# Reshaping a nanobody against ParA

The target is the chromosome partitioning protein ParA from Stenotrophomonas.

Target sequence: MDTKLTRAELNDRLDDLKARAAIIAKSSPAGEQAQEVAGEAEVLEQYVATQDHRYFHDQVEAIIRDAGMVEPEAGNE

Starting nanobody, numbered sequentially: EVQLQASGGGLVQAGGSLRLSCAASGRISGPYDSAWFRQAPGKEREFVTAISGDGGSTSYTDSVKGRFTISRDNAKNTVYLEMNSLKPEDTAVYYCATLVPSSDGGGRGKRKDLYWGQGTQVTVSS

Predicted complex (target, then binder):
Amino acid sequence: MDTKLTRAELNDRLDDLKARAAIIAKSSPAGEQAQEVAGEAEVLEQYVATQDHRYFHDQVEAIIRDAGMVEPEAGNE
Amino acid sequence: EVQLQASGGGLVQAGGSLRLSCAASGRISGPYDSAWFRQAPGKEREFVTAISGDGGSTSYTDSVKGRFTISRDNAKNTVYLEMNSLKPEDTAVYYCATLVPSSDGGGRGKRKDLYWGQGTQVTVSS
Repeated sequence: MDTKLTRAELNDRLDDLKARAAIIAKSSPAGEQAQEVAGEAEVLEQYVATQDHRYFHDQVEAIIRDAGMVEPEAGNE
Repeated sequence: EVQLQASGGGLVQAGGSLRLSCAASGRISGPYDSAWFRQAPGKEREFVTAISGDGGSTSYTDSVKGRFTISRDNAKNTVYLEMNSLKPEDTAVYYCATLVPSSDGGGRGKRKDLYWGQGTQVTVSS
């Protein structure tokens, strides 16, 4: 029996992902930021219960957006 | 494993200054990003400031710009937060955090591990 996170446990892990995203947005090169957060979300996804998968993906996308990471490349060359 | 020790909090009058330290110990295999967050009673934890592993990039939330300065001493694996012109609104528990490159090596998607220090209380009286 796989041990999956409850919704409350998932929300705690999403709060840490949010803090991680805030750090990444302020300290990593802009072109790498979303990939770094997505990589950590991929690890976390292994523990997400089936009924929470859509919620999880929506939350990760919101975290990346709210940290400013999906802003179009300003380097329109 | 990495352990973070935050220190330097205390009670200070408005307009005063404090210096927080965040010392990292344990196995650190490369540059690590660091940040300070704070949480006031009844509020969500909020980002305050961050510094990149090489020290070349710093950032601050708007409410502390010009008053707070983040810095690091990589020889001591320590990050500092110099807080000047403190206001009662700065009262909070301050937490340091690091993103340390994972020692799992070699992978295309390099992982970073997030570590938190214990909080240190900053109280600014009017």

All structures and binding effects here are computed rather than measured, and could be mistaken.

## CDR3 and the target's helices

The binder's Leu99, in CDR3, rests on target Arg20, Ile23 and Ile24, while Ile51, in CDR2, makes no lasting contact. Would Ile51Leu with Leu99Glu make predicted binding worse or better?

Worse. Glu99 forms a salt bridge with target Arg20 and keeps Ile23 but loses Ile24; Leu51 stays uninvolved. A charge probably suits this hydrophobic patch poorly. The substitutions are dropped, as in any round that does not beat the running best.

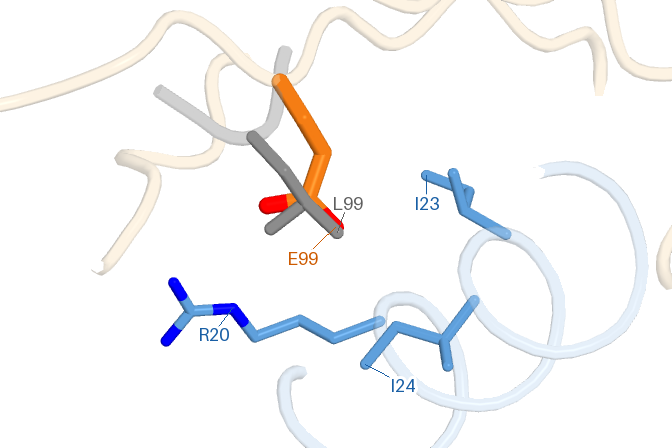
Leu99Glu beside target Arg20, Ile23 and Ile24, with the old side chain gray, the new one orange and target residues blue. The close-ups each come from a single predicted structure, whose polar contacts are dashed; the text goes by what most predictions agree on, which may be fewer bonds.

In CDR3, Lys112 makes a backbone hydrogen bond to target Arg20 and a salt bridge with Glu36; Ser103 has no steady contact. Is Ser103Pro with Lys112Arg predicted to improve on the running best?

Yes, and it becomes the running best. Arg112 keeps those interactions and adds a hydrogen bond to target Ser28, plausibly because its broad guanidinium group can serve several partners. Pro103 stays off the target, though it might help by stiffening the loop.

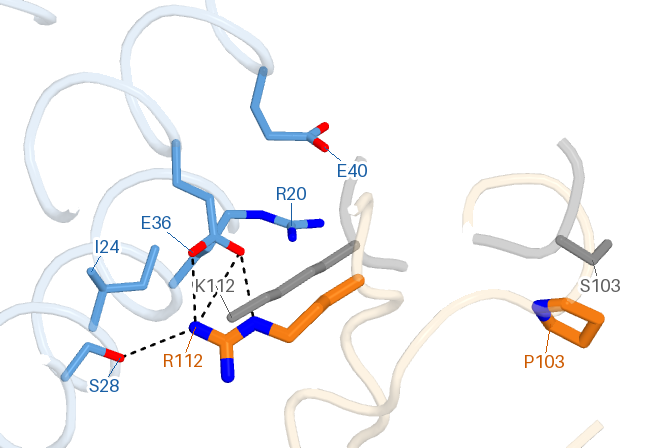
Lys112Arg and Ser103Pro, with target Arg20, Ser28 and Glu36.

The binder's Arg112 now links target Arg20, Ser28 and Glu36, and Ile51 grazes Ser27. Would Ile51Leu with Arg112Asn likely compromise the binder's hold?

Yes, the predicted hold is far weaker. Asn112 keeps only the backbone bond to target Arg20, while Leu51 still grazes Ser27. Asparagine is neutral and probably too short to replace arginine's side-chain interactions.

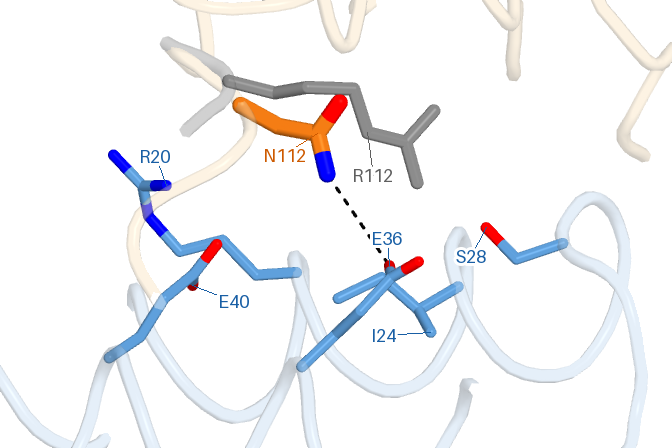
Arg112Asn near target Arg20, Ser28 and Glu36.

In CDR3, Arg111 pairs with target Glu40 and Leu114 lies against Asp16. Does Arg111Ser with Leu114Lys retain, exceed or fall short of the running best's predicted binding?

It falls short. Ser111 loses Glu40, and the binder shifts to a different pose in which Lys114 forms salt bridges with target Asp12 and Asp16. These apparently do not repay what is lost.

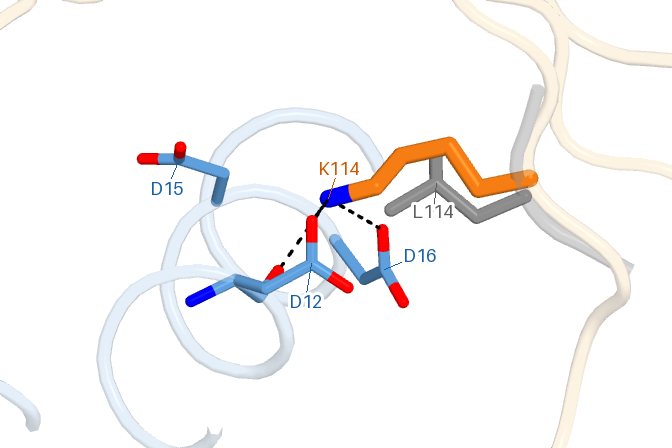
Leu114Lys near target Asp12 and Asp16, with the old binder laid onto the new pose.

The binder's Leu99 covers target Arg20, Ile23 and Ile24, and Leu114 meets Asp16. What is the predicted consequence of Leu99Trp with Leu114Pro?

Greatly reduced binding, with no reliable placement on the target. Tryptophan may crowd the helix, proline may distort CDR3, or both.

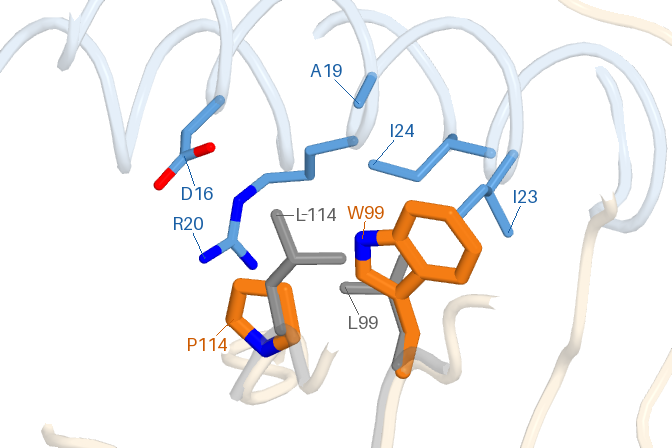
Leu99Trp and Leu114Pro laid onto the earlier pose, near target Asp16, Arg20, Ile23 and Ile24.

## The Lys26 edge and the CDR3 contacts

In CDR2, Ser59 leans on target Lys26, while Thr58 has no steady partner. Would Thr58Ala with Ser59Arg make predicted binding worse or better?

Neither, so the running best stands. Ala58 stays uninvolved and Arg59 hydrogen-bonds to the backbone of target Ala22, but both position 59 and the binder's Phe47 lose Lys26. Gain and loss may cancel.

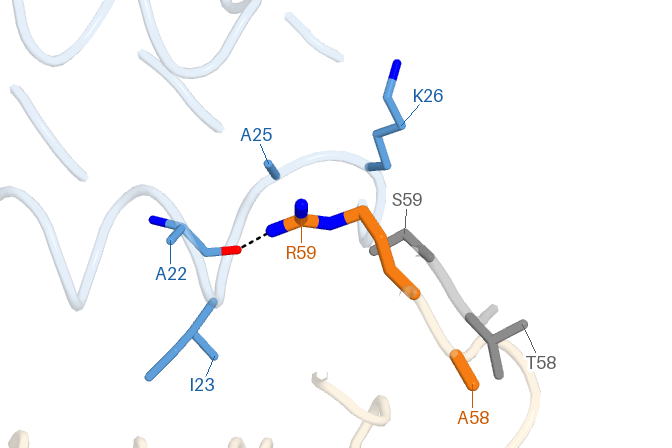
Ser59Arg and Thr58Ala, with target Ala22 and Lys26.

The binder's Ser59 touches target Lys26, and Arg112 engages Arg20, Ser28 and Glu36. Is Ser59Val with Arg112Lys expected to be an improvement?

No, a step backward. Val59 still touches Lys26, but Lys112 keeps only the backbone bond to Arg20. The binder's Glu44 and Trp116 also lose their links to target Lys18 and Asp16. The result fits a preference for arginine at 112, though valine may share the blame.

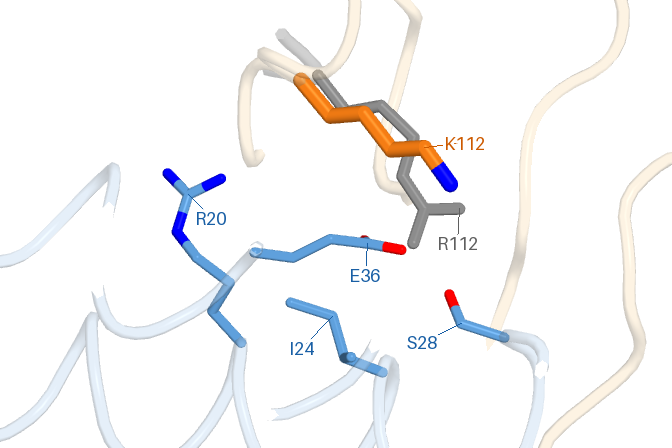
Arg112Lys beside target Arg20, Ser28 and Glu36.

Asp33, in CDR1, hydrogen-bonds to target Ser27 and Ser28, the latter also a partner of the binder's Arg112. Would Asp33Glu with Arg112Tyr likely compromise the hold?

Yes, severely in the prediction, which finds no dependable pose. Glutamate may overshoot the serines, and tyrosine cannot form a salt bridge with target Glu36.

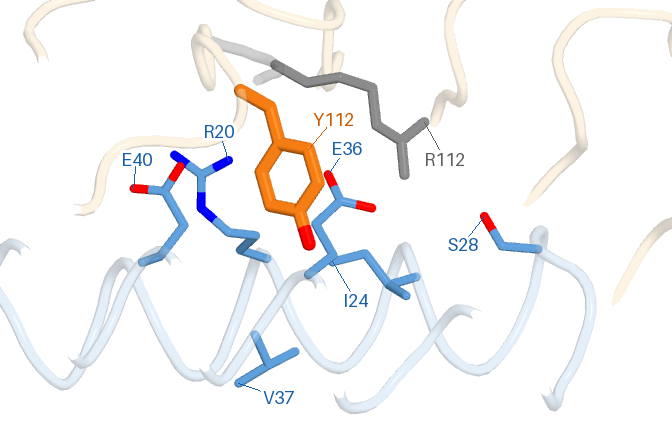
Arg112Tyr laid onto the earlier pose, among target Arg20, Ser28 and Glu36.

The binder's Arg112 reaches target Arg20, Ser28 and Glu36, while Leu114 rests on Asp16. Does Arg112His with Leu114Thr retain, exceed or fall short of the running best's predicted binding?

It roughly retains it, in a different pose, and is not carried forward. Both new residues hydrogen-bond to target Asp16, and His112 lies against Arg20. This alternative arrangement seems to compensate for losing the arginine.

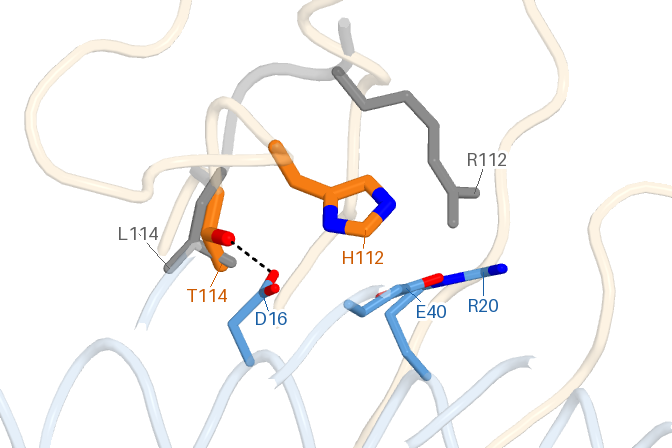
Arg112His and Leu114Thr near target Asp16 and Arg20, with the old binder laid onto the new pose.

## The Ser28 loop and neighbouring helices

Ser57, in CDR2, hydrogen-bonds to the backbone of target Lys26, and the binder's Arg111 pairs with Glu40. What is the predicted consequence of Ser57Arg with Arg111Tyr?

Essentially unaltered binding, so neither is kept. Arg57 only brushes target Ser27, Ser28 and Pro29, and Tyr111 finds no steady partner. The contacts do not explain why losing the old polar interactions costs so little.

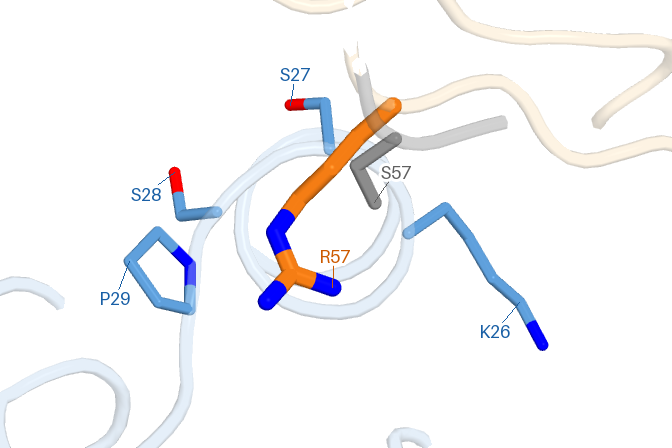
Ser57Arg beside target Lys26, Ser27, Ser28 and Pro29.

The binder's Ser57 again starts on the backbone of target Lys26, and Gly109, in CDR3, has no steady contact. Would Ser57Arg with Gly109Pro make predicted binding worse or better?

Better, and both join the running best. Arg57 settles against target Ser27 and Ser28, Pro109 against Gln35 and Glu36, and the binder's Lys110 gains Glu36. Proline may steady CDR3 against this helix, although neither substitution is tested alone.

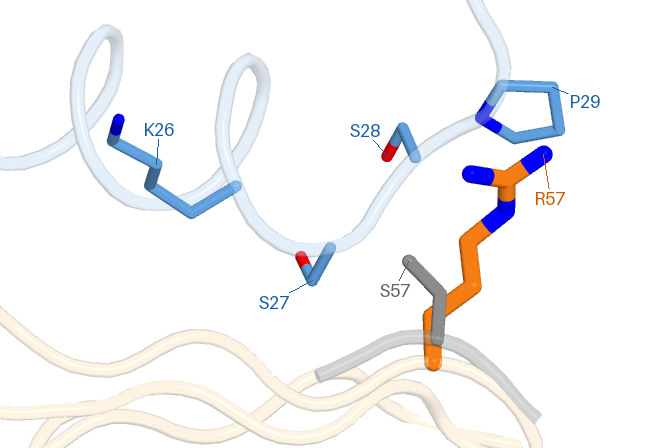
Ser57Arg with target Lys26, Ser27, Ser28 and Pro29.

The binder's Arg57 lies along target Ser27 and Ser28, and Leu99 on Arg20, Ile23 and Ile24. Is Arg57Ile with Leu99Val predicted to be an improvement?

No, a large step backward, with no trustworthy pose. Both replacements are shorter and branch near the backbone, so either may fail to reach its patch.

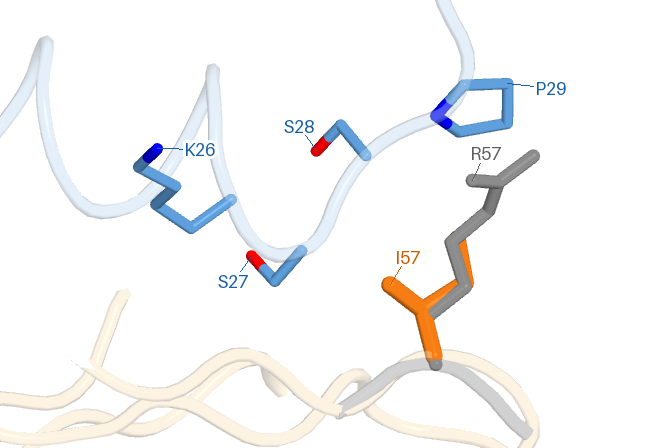
Arg57Ile laid onto the earlier pose, beside target Ser27, Ser28 and Pro29.

The binder's Leu99 sits on target Arg20, Ile23 and Ile24, and Arg111 pairs with Glu40. Would Leu99Phe with Arg111Lys likely compromise the hold?

Yes, predicted binding drops sharply and the pose is uncertain. Hydrophobicity at 99 and charge at 111 are both preserved, which suggests that shape matters at one or both.

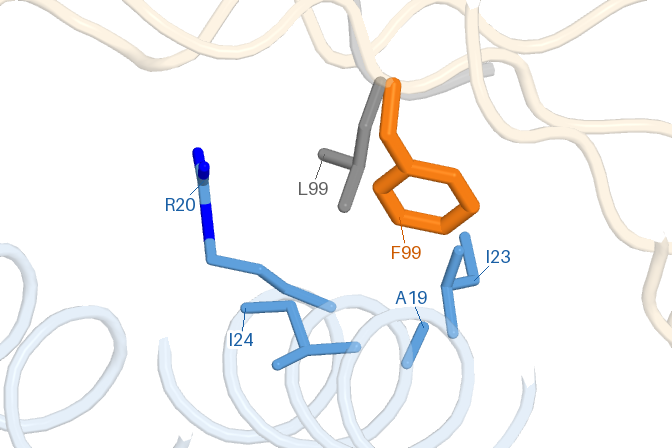
Leu99Phe laid onto the earlier pose, near target Arg20, Ile23 and Ile24.

Pro31, in CDR1, has no steady contact, and the binder's Ser59 touches target Lys26. Does Pro31Asn with Ser59Gly retain, exceed or fall short of the running best's predicted binding?

It exceeds it and takes its place. Asn31 stays off the target and Gly59 scarcely meets Lys26. The binder's Ala50 and Arg111 now press against target Ile23 and Glu40, while its Asp33 and Phe37 let go of Ser28 and Ala22. A small reseating of the binder may explain the gain.

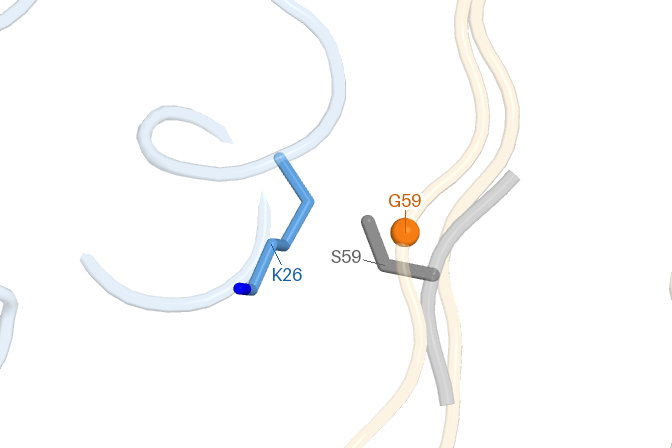
Ser59Gly beside target Lys26.

## The acidic flank and the Ser27 region

The binder's Arg111 lies against target Glu40 in a salt bridge, and Ile51 grazes Ser27. What is the predicted consequence of Ile51Leu with Arg111Lys?

Greatly reduced binding. Neither new residue keeps a steady contact, and the binder's Pro109 leaves target Gln35. Positive charge alone seems insufficient to hold Glu40, though Leu51 may contribute to the loss.

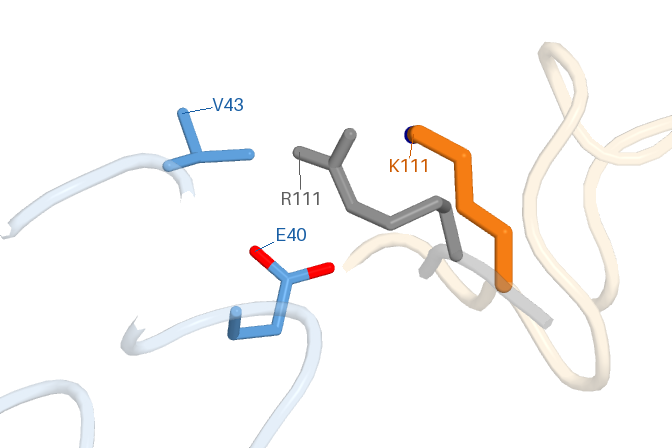
Arg111Lys near target Glu40 and Val43.

The binder's Arg57 spans target Ser27, Ser28 and Pro29, while Arg112 binds Arg20, Ser28 and Glu36. Would Arg57Ser with Arg112Glu make predicted binding worse or better?

Far worse. Ser57 regains the backbone of target Lys26, but Glu112 keeps only the Arg20 backbone bond and sits near Glu36, where like charges probably repel. The binder also loses packing on target Ile23, Ile24 and Gln35.

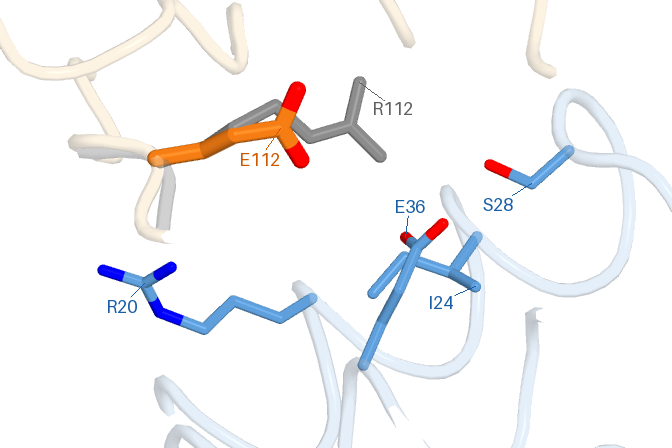
Arg112Glu beside target Arg20, Ser28 and Glu36.

In CDR2, Arg57 covers target Ser27 through Pro29, and Gly59 skims Lys26. Is Arg57Ser with Gly59Ser predicted to improve on the running best?

No, a step backward. Ser59 rests on target Lys26 and Ser57 hardly reaches it, while the binder's Ala50 and Ser52 lose Ile23 and Ser27. A long residue at 57 together with a minimal one at 59 seems to seat CDR2 more closely.

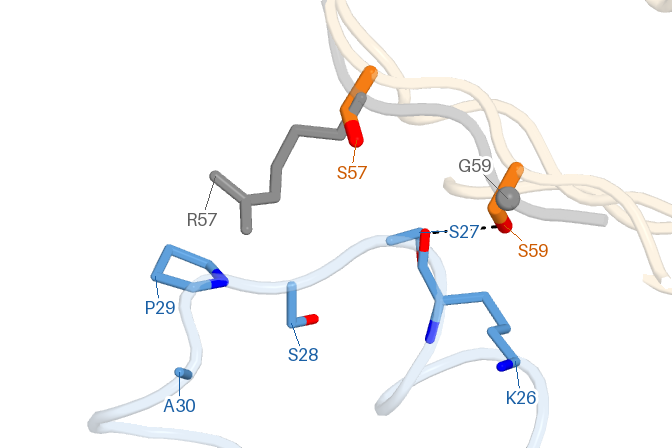
Arg57Ser and Gly59Ser along target Lys26, Ser27, Ser28 and Pro29.

The binder's Arg111 pairs with target Glu40, and Ile51 brushes Ser27. Would Ile51Leu with Arg111Glu likely compromise the hold?

Yes, the predicted hold weakens. Glu111 only grazes Glu40, Leu51 still brushes Ser27, and the binder's Leu99 and Pro109 lose target Ile24 and Gln35. Yet Lys111 fares worse on the same background, so charge alone cannot explain this position.

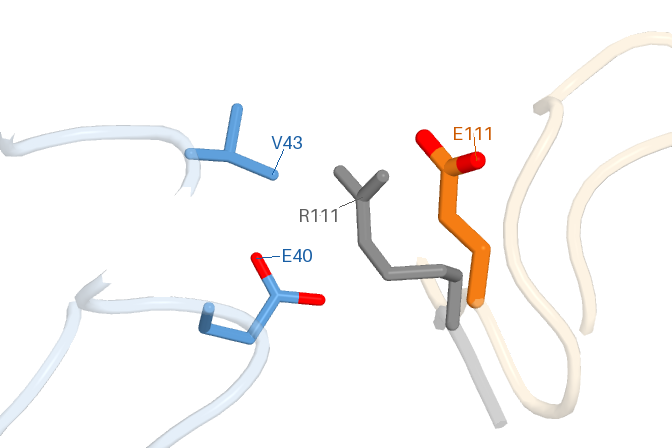
Arg111Glu near target Glu40 and Val43.

The binder's Asp33 hydrogen-bonds to target Ser27, and Leu99 covers Arg20, Ile23 and Ile24. Does Asp33Tyr with Leu99Asp retain, exceed or fall short of the running best's predicted binding?

It falls far short, with no convincing pose. A large ring may crowd target Ser27, and a short acid is probably a poor partner for the isoleucines.

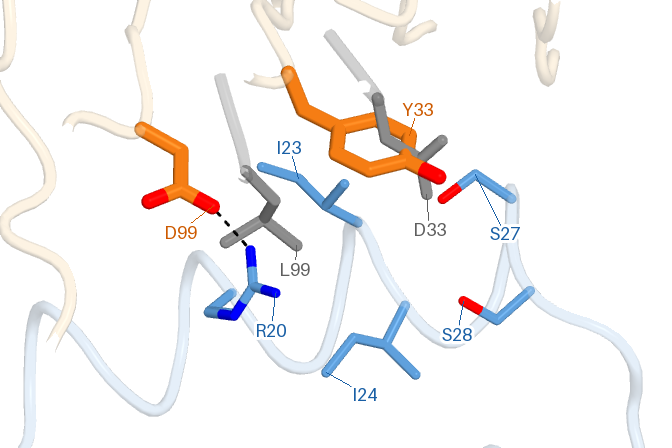
Asp33Tyr and Leu99Asp laid onto the earlier pose, with target Arg20, Ile23, Ile24 and Ser27.

## What ParA asks of a binder

The best design overall carries Pro31Asn, Ser57Arg, Ser59Gly, Ser103Pro, Gly109Pro and Lys112Arg. It is predicted to bind far better than the start, with a confidently modelled interface.

Its sequence: EVQLQASGGGLVQAGGSLRLSCAASGRISGNYDSAWFRQAPGKEREFVTAISGDGGRTGYTDSVKGRFTISRDNAKNTVYLEMNSLKPEDTAVYYCATLVPSPDGGGRPKRRDLYWGQGTQVTVSS

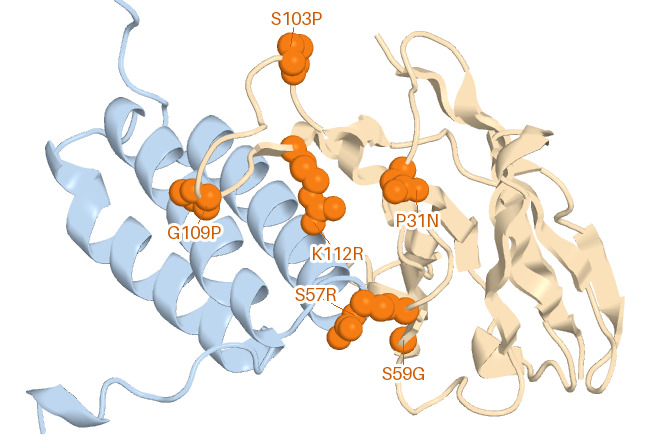
The final complex, with the target pale blue, the binder pale orange and side chains that differ from the start as orange spheres.

The predictions favor a snug hydrophobic center. The binder's Leu99, Ala35, Ala50 and Phe37 surround target Ile23, Phe47 meets Ala22 and Lys26, and Leu114 and Trp116 cover Asp16 and Ala19. Every variant with a larger, smaller or acidic residue at 99 fares worse.

On the acidic flank, they favor long, basic binder side chains: Arg112 for target Ser28 and Glu36, Arg111 for Glu40, and Lys110 for Glu32, with Pro109 against Gln35. Along target Lys26 through Pro29, they favor the binder's short Asp33, long Arg57 and minimal Gly59.

They weigh against lysine in place of Arg111 or Arg112, an acid at either position, enlarging Asp33, and Ile51Leu, which appears only in variants that lose ground. Because substitutions always come in pairs, these single-position preferences remain inferences.